The target is the sigma subunit of an animal AP complex, a small chain of the adaptor assemblies that sort cargo into transport vesicles. The site combines helical residues with neighboring loops, and it offers charged groups, exposed backbone and hydrophobic side chains.

Target sequence: MLKFILLVNKQGQTRLAQYYEHPEHDRVSVERDIIRKCLAREDNQCSFLEYKNFKLVYRRYASLYFIVGVDHTENELAILELIHNIVETYDKYFDKVCELDIMFNLDKAYMILEEMVMNGRIVEMNQNRILLPIRVMDQATQ

The binder is a nanobody, numbered sequentially along its chain rather than by an antibody scheme.

Starting sequence: QVQLVESGGGLVQAEGSLRLSCLVSGDIFSYGKLGWYRQAPGKQREFVARIYDEDDIYYADSVRGRFTISKDNSKKTLYLQMGSLQPEDTAVYYCRLYYYPRYWGQGTQVTVSS

Here is the predicted structure of the unmutated complex.
Amino acid sequence: MLKFILLVNKQGQTRLAQYYEHPEHDRVSVERDIIRKCLAREDNQCSFLEYKNFKLVYRRYASLYFIVGVDHTENELAILELIHNIVETYDKYFDKVCELDIMFNLDKAYMILEEMVMNGRIVEMNQNRILLPIRVMDQATQ
Amino acid sequence: QVQLVESGGGLVQAEGSLRLSCLVSGDIFSYGKLGWYRQAPGKQREFVARIYDEDDIYYADSVRGRFTISKDNSKKTLYLQMGSLQPEDTAVYYCRLYYYPRYWGQGTQVTVSS
């Protein structure tokens, strides 16, 4: 199962944090350490990292790092595919996503993730089905 | 309070070059997502280029390879270097700030003669 999804800028600042498990005692310290370890790695290094009792899968896309924490039951390659699909879905909605799009549309960024992942499980990967309820909501609030 | 002031438009012959500038007043330029749009008579406003930082630069297919977007944080200025201009590039060019607030400049006219 997924434990969390983090969107972090190139300076290590968290722009979105979605947790699917109750946070550990010192979430701020653990999150900071995770971000530091992922951002310190070179582009040619493996996108997988063991961290304490779980796994990290991460990718950089333009101005953002996507960092996913998962338990040992998850397939890392499936999580890389999830990250790619999150990026493509955000690109489709925001027209090439950058960190400011997340900051100023945090509600929409969370809604997209909630269509894709529920209670730490991937429930939808079809970008058109993911975006349909969000676009219907955008039309209704115009 | 934010203001966007475009300059550098004018009349130029086909195959010519022109550099557009957009001066951004306010505290947000260094972190801003900025872009250029254009509107020809009788057409809808269309995307030309946008920039957030060196990793987030995008162009419309019709201008890729001919136009270069850049920004100078010290001068708080967005640029559009336009080369190999054609009559089809004739339009009013608008600077856009995407956030805080979402804002358009007044526009600058570019006319490319045959």

All structures here are computed, and every change in binding reflects a model's assessment of the interface, not a measurement. Each step makes one or more swaps in the current lead, the best design so far.

## Step 1: G32Y

The binder's Gly32, in CDR1, just grazes the target's Leu100. My guess from the prediction is that G32Y weakens binding. The variant cannot be placed reliably on the target, perhaps because there is no room here for an aromatic ring.

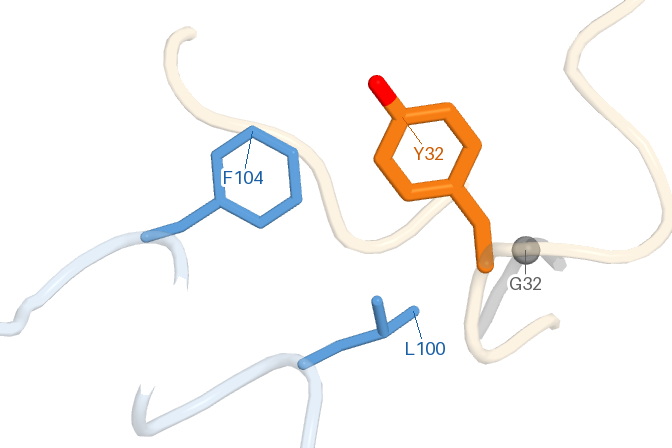
G32Y, overlaid on the earlier pose near target Leu100 and Phe104, with the old side chain gray, the new one orange and target residues blue. These views use one predicted model apiece and draw its polar contacts as dashes; the text counts only contacts that most of the models share.

## Step 2: D55V/Y58Q

In CDR2, Asp55 forms salt bridges with the target's Lys10 and Arg60 and rests against its Ala62, while Tyr58 leans on target Lys96. For predicted binding, D55V/Y58Q is detrimental. No dependable pose emerges. Valine cannot pair with basic residues, which may matter, but the two swaps cannot be judged separately.

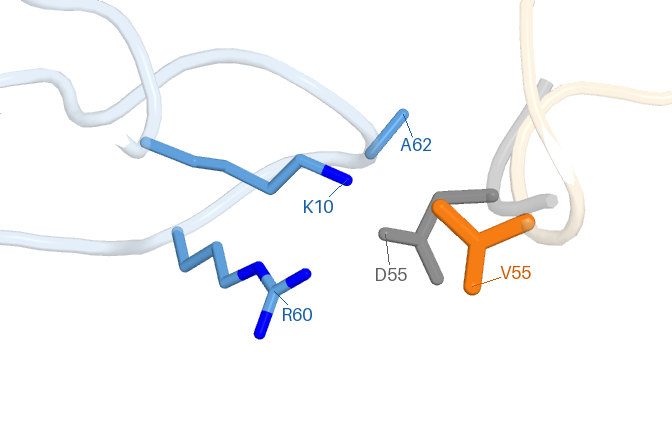
D55V, overlaid on the earlier pose, with target Lys10, Arg60 and Ala62.

## Step 3: D56N

The binder's Asp56, also in CDR2, hydrogen-bonds to the backbone and side chain of target Ser63. I'd call D56N a predicted loser for binding. The model no longer settles on a pose. Asparagine is nearly the same size but neutral, and replaces an acceptor oxygen with a donor, so the carboxylate itself probably matters.

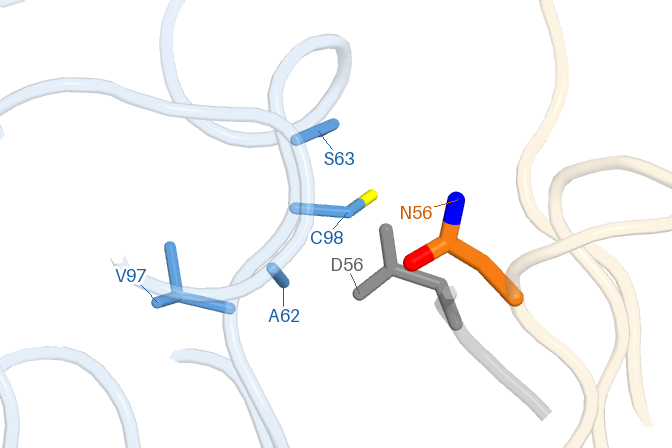
D56N, with target Ala62, Ser63, Val97 and Cys98.

## Step 4: D55S

This swap changes only the binder's Asp55, the partner of target Lys10 and Arg60. The D55S variant's modelled binding is weaker than that of the current lead. Its placement is uncertain. Serine is polar but uncharged, suggesting that the starting design relies on an acid facing this basic patch.

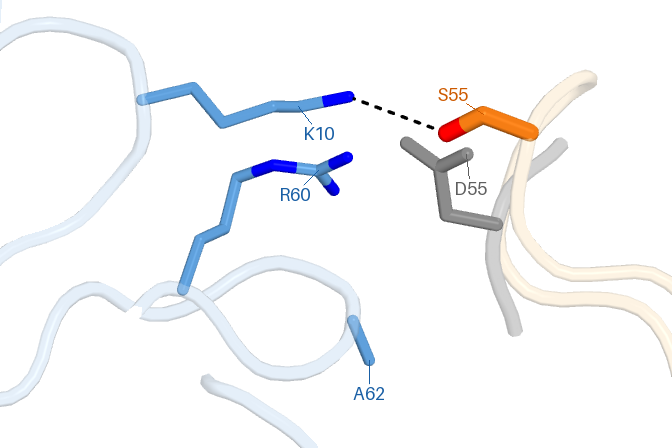
D55S, with target Lys10, Arg60 and Ala62.

## Step 5: D56Y

Here tyrosine replaces the binder's Asp56, which holds target Ser63. A look at D56Y shows that it impairs predicted binding. There is no trustworthy pose to inspect. Since asparagine also fares worse, losing the carboxylate is a simpler explanation than bulk alone.

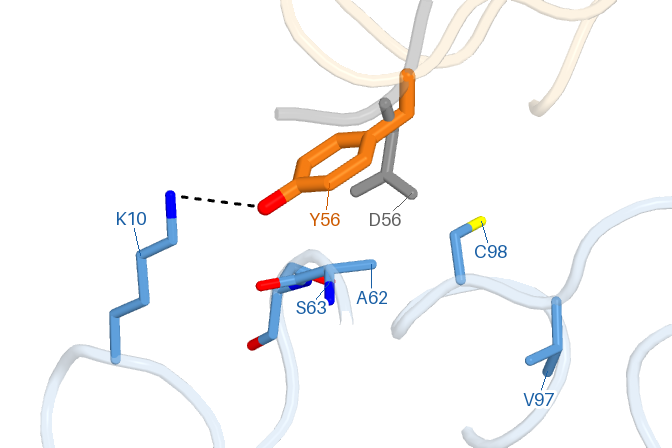
D56Y, with target Lys10, Ala62, Ser63, Val97 and Cys98.

## Step 6: G32A

This swap adds a methyl group to the binder's Gly32, at the edge of target Leu100. Going by the model, my guess is that G32A strengthens binding, and it becomes the current lead. Ala32 still only brushes that leucine, so contacts do not explain the gain. Alanine allows fewer backbone conformations than glycine and may steady CDR1 without tyrosine's bulk.

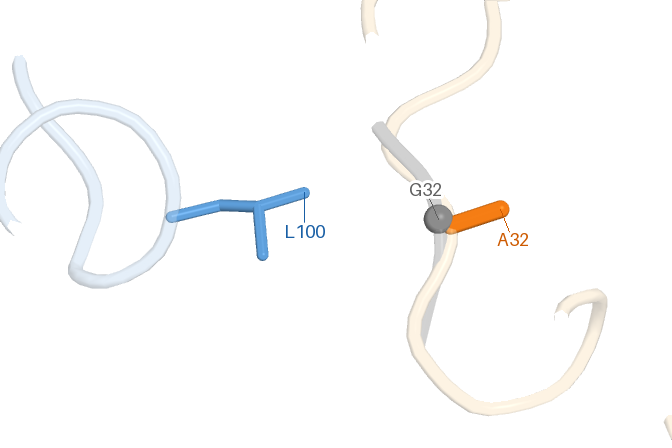
G32A beside target Leu100.

## Step 7: Y31K/Y58A

The binder's Tyr31, in CDR1, skims target Leu100, and its Tyr58 lies against target Lys96. For computed binding, Y31K/Y58A is highly beneficial, and both swaps are carried forward.

Lys31 and Ala58 keep the same partners, but the interface changes around them. The binder's Lys33 gains hydrogen bonds to the backbone of target Phe94 and Lys96 and nestles against target Asp101. Meanwhile, salt bridges from binder Arg50 to target Asp95 and from binder Glu54 to target Lys10 disappear, and binder Asp55 leaves target Ala62. Removing bulky rings may let Lys33 seat better, though neither swap can take the credit alone.

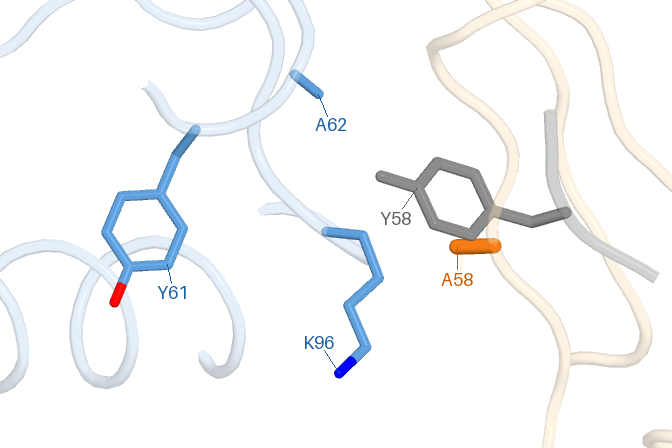
Y58A, with target Tyr61, Ala62 and Lys96.

## Step 8: I28T

Ile28, in CDR1, has no consistent contact with the target. I'd call I28T neutral for predicted binding, so the current lead keeps isoleucine. Threonine finds no lasting partner either, as expected of a position outside the interface.

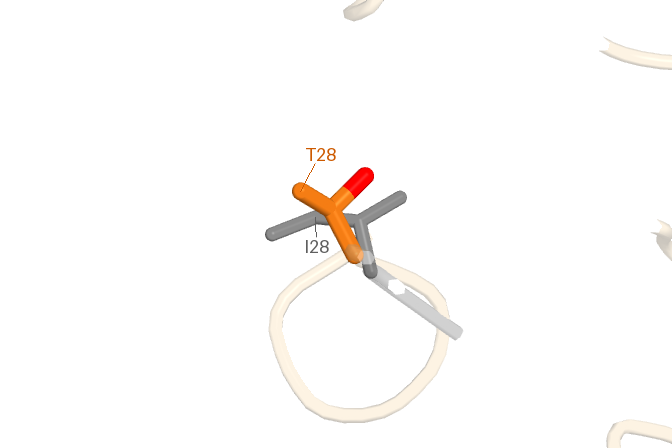
I28T, with no target residue close enough to be drawn.

## Step 9: K31I

The binder's Lys31 has only glancing contact with target Leu100. The K31I variant's predicted binding is far weaker than the current lead's. The model cannot dock it with confidence, and so light a contact does not explain the loss. A branched, hydrophobic side chain might disturb the shape of CDR1.

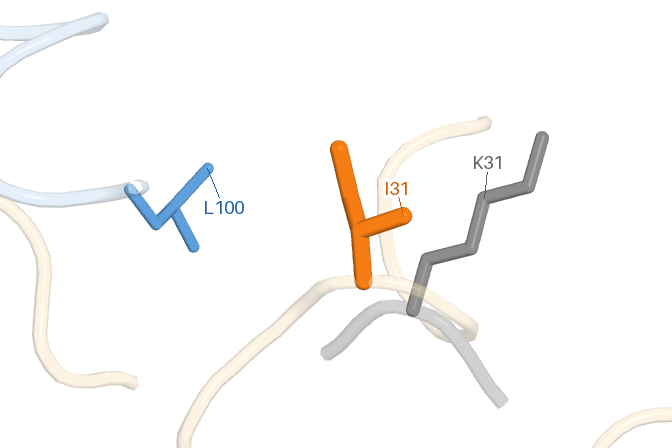
K31I beside target Leu100.

## Step 10: A32L/Y52F/D55Q

The binder's Ala32 grazes target Leu100, and its Asp55 pairs with target Lys10 and Arg60. Tyr52, in CDR2, lies across target Ser63, Cys98, Glu99 and Leu100 and hydrogen-bonds to Glu99. A32L/Y52F/D55Q turns out to impair modelled binding severely. No reliable pose remains. Added bulk at 32, the missing hydroxyl at 52 and the lost charge at 55 could each contribute.

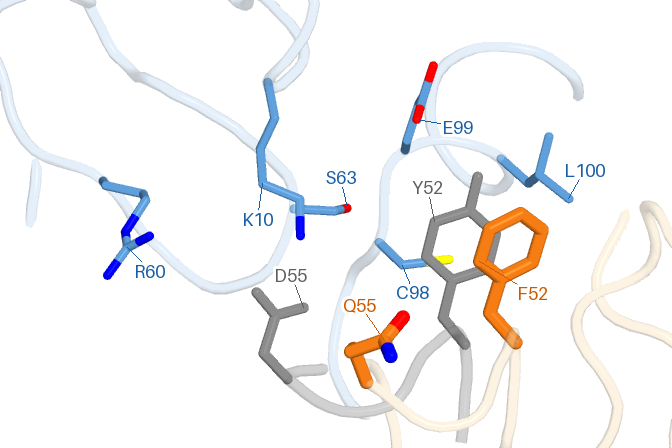
Y52F and D55Q, with target Lys10, Arg60, Ser63, Cys98, Glu99 and Leu100.

## Step 11: A58G/Y100R/P101G

The binder's Ala58 meets target Lys96. In CDR3, Tyr100 rests on target Phe104, while Pro101 makes no steady contact. My reading of the prediction is that A58G/Y100R/P101G greatly strengthens binding, and this becomes the current lead.

Arg100 still lies against the target's Phe104, as arginine's long chain and flat tip can against a ring. Gly58 scarcely reaches target Lys96, and Gly101 has no partner. The framework joins in: binder Tyr37 meets target Asp95 and binder Phe47 meets target Lys96, although binder Arg64 also brings a like charge near that lysine. The binder's Tyr98 lets go of target Asp95, and its Tyr99 loses a hydrogen bond to target Asp101. Less bulk at 58 and a more flexible CDR3 may let the framework approach, but no swap is isolated.

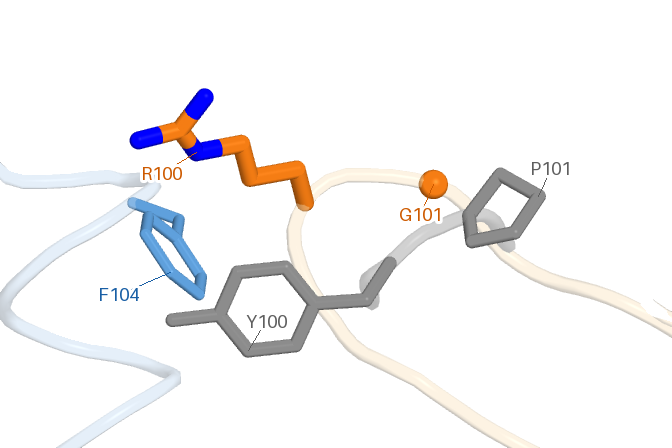
Y100R and P101G near target Phe104, with the old binder overlaid on the new pose.

## Step 12: Y98L

Tyr98, in CDR3, now sits against the target's Phe104 and hydrogen-bonds to its Asn105. For predicted binding, Y98L is highly detrimental.

The pose shifts, and Leu98 meets target Phe94 instead. The binder's Tyr52 gains contact with target Asp101, and its Arg50 trades a hydrogen bond to the backbone of target Lys96 for one to that of Asp95. Binder Lys33 loses target Cys98, and binder Phe47 loses target Lys96. Tyrosine's ring and hydroxyl probably help fix the orientation of the whole nanobody.

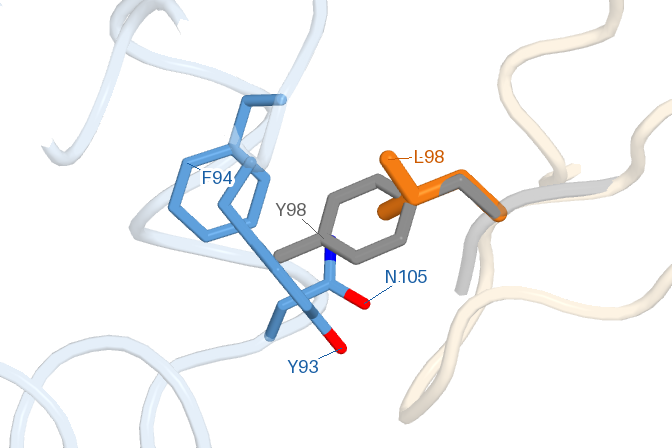
Y98L, with target Tyr93, Phe94 and Asn105 and the old binder overlaid on the new pose.

## Step 13: G58Y/R100Y

These swaps restore two starting tyrosines, replacing the binder's Gly58, at the fringe of target Lys96, and its Arg100, against target Phe104. I'd call G58Y/R100Y a heavy loser for computed binding.

Each tyrosine contacts its old partner, yet the binder's Tyr37 and Phe47 lose their packing against target Asp95, and its Lys33 loses packing against target Asp101. A ring at 58 may prop the framework away, though the swap at 100 could share the blame. Either way, a good local contact can come with a poorer overall fit.

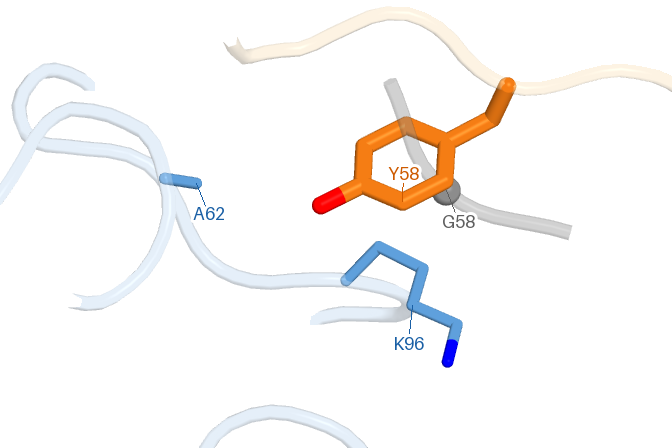
G58Y, with target Ala62 and Lys96.

## Step 14: A32R/R50Y/D55T

Arg50, in CDR2, lies along target Lys96 and hydrogen-bonds to the backbone of Lys96 and Val97. The binder's Ala32 brushes target Leu100, and its Asp55 now only skims target Lys10 and Ala62. The A32R/R50Y/D55T variant is predicted to bind far more weakly than the current lead. Its pose is unresolved. Tyrosine is unlikely to reproduce arginine's backbone bonds, and position 32 may be crowded, but the causes are entangled.

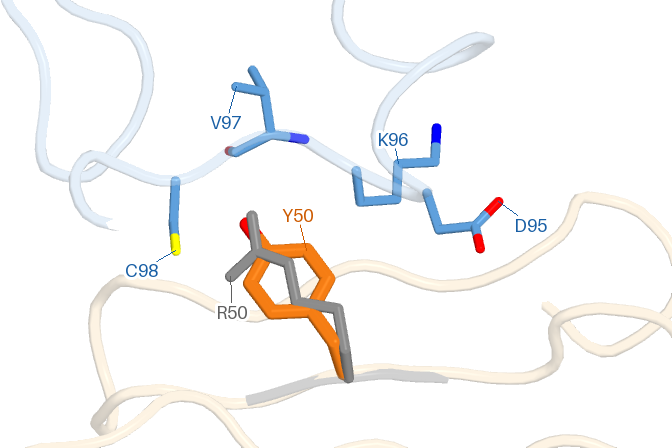
R50Y, overlaid on the earlier pose, with target Asp95, Lys96, Val97 and Cys98.

## Step 15: K33R/D55K/Y98G

Lys33, in CDR1, hydrogen-bonds to the backbone of target Phe94, Asp95 and Lys96, lies against target Cys98 and forms a salt bridge with target Asp101. The binder's Asp55 is loosely near target Lys10 and Ala62, and its Tyr98 engages target Phe104 and Asn105. In the model, K33R/D55K/Y98G sharply impairs binding.

No credible pose is found. Arginine's broad tip may not fit where lysine's amine does, and Lys55 could repel the target's Lys10. Removing Tyr98 might suffice, given the result with leucine there.

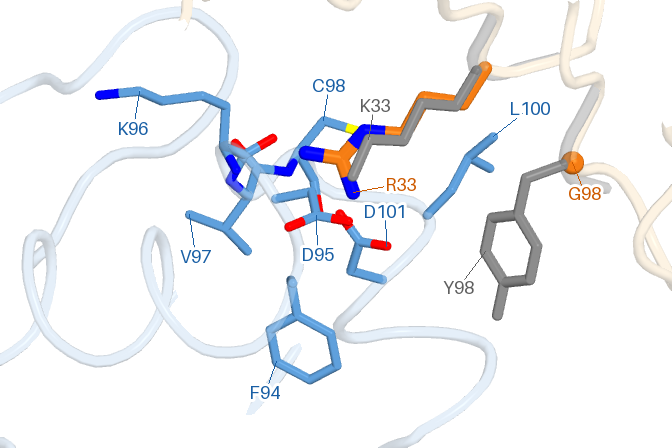
K33R and Y98G, overlaid on the earlier pose, with target Phe94 through Cys98, Leu100 and Asp101.

## Step 16: A32M/Y52N

The binder's Ala32 borders target Leu100, while its Tyr52 covers target Cys98, Glu99 and Leu100 and hydrogen-bonds to Glu99. My guess from the model is that A32M/Y52N greatly weakens binding. The complex cannot be modelled with confidence. Asparagine lacks tyrosine's reach and flat surface, and methionine may be too large at 32; either could be responsible.

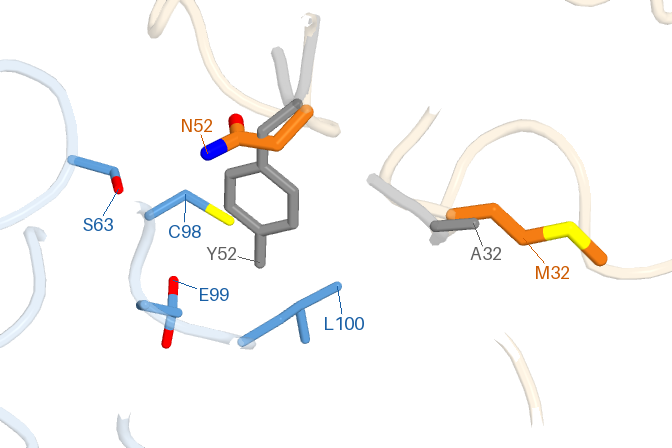
Y52N and A32M, overlaid on the earlier pose, with target Ser63, Cys98, Glu99 and Leu100.

## Step 17: K31Y/R50Y/Y52P

The binder's Lys31 grazes target Leu100, its Arg50 grips the backbone of target Lys96 and Val97, and its Tyr52 spans target Cys98 to Leu100. For predicted binding, K31Y/R50Y/Y52P is very detrimental. No convincing pose survives. Two central side chains go at once, and proline may distort CDR2, so the result says little about position 31.

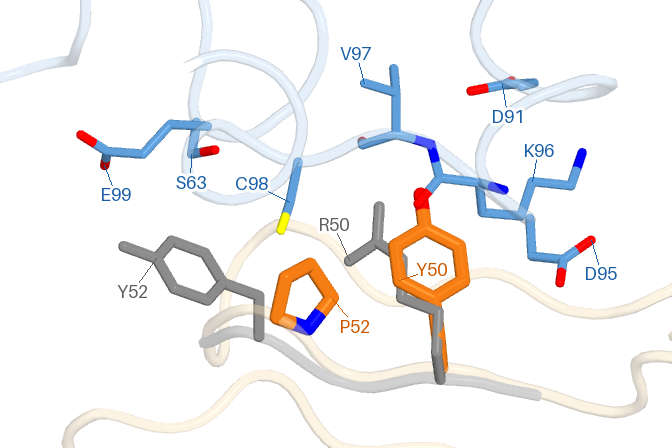
R50Y and Y52P, overlaid on the earlier pose, with target Ser63 and Asp95 through Glu99.

## Step 18: K31D

This swap reverses the charge of the binder's Lys31, at the margin of target Leu100. I'd call K31D neutral for modelled binding, and the current lead keeps lysine. Asp31 makes the same faint contact. Since an acid serves about as well and isoleucine, in an earlier lead, does not, polarity seems more relevant here than the sign of the charge.

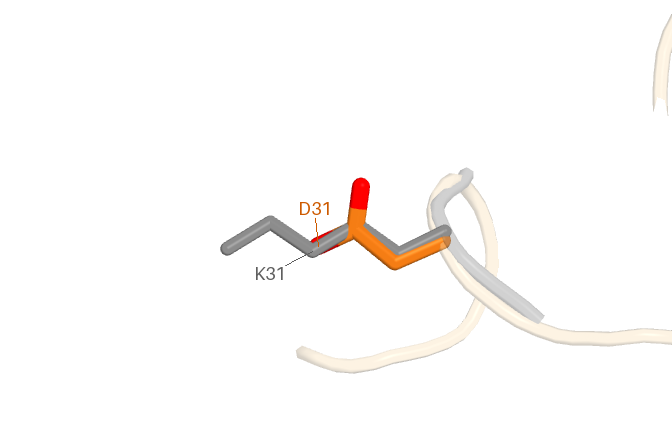
K31D, with no target residue near enough to be drawn.

## What this target wants

The best design comes from step 11 and differs from the start by Y31K/G32A/Y58G/Y100R/P101G. Its interface is modelled with confidence, and it is predicted to bind far better than the starting nanobody.

Final sequence: QVQLVESGGGLVQAEGSLRLSCLVSGDIFSKAKLGWYRQAPGKQREFVARIYDEDDIGYADSVRGRFTISKDNSKKTLYLQMGSLQPEDTAVYYCRLYYRGRYWGQGTQVTVSS

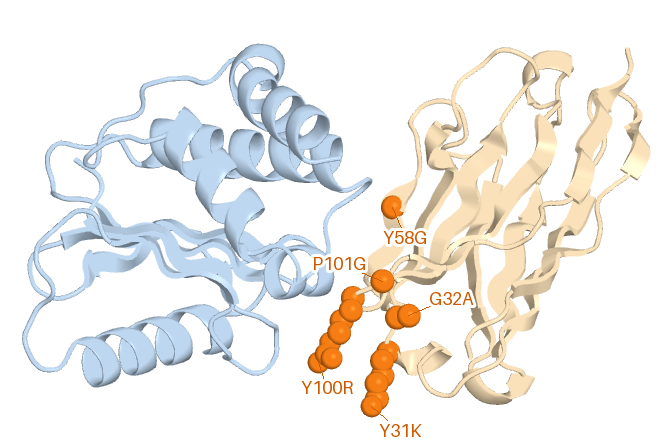
The final complex, with the target pale blue, the binder pale orange and side chains that differ from the start as orange spheres.

The predictions favor a binder that offers positive hydrogen-bond donors to the target's backbone from Phe94 to Val97. Lys33 and Arg50 do this, with Lys33 also pairing with target Asp101. Aromatic residues surround them: binder Tyr52 covers target Cys98 to Leu100, and framework Tyr37 and Phe47 meet target Asp95 and Lys96. Positions 33, 50 and 52 were changed only in combinations, so their individual importance is inferred.

The target's Phe104 is covered by the binder's Tyr98, Tyr99 and Arg100, with the clearest evidence for Tyr98, which also bonds to target Asn105. On the other flank, the predictions favor acids: Asp56 for target Ser63 and Asp53 for target Lys10. Asp55 matters in the starting design but is peripheral in the final one.

At the edges, they favor alanine at 32, a charged residue at 31 and, as a set, glycines at 58 and 101 with arginine at 100. They argue against bulk at 32, isoleucine at 31, removing the acid at 56, replacing Tyr98, and restoring tyrosines at both 58 and 100.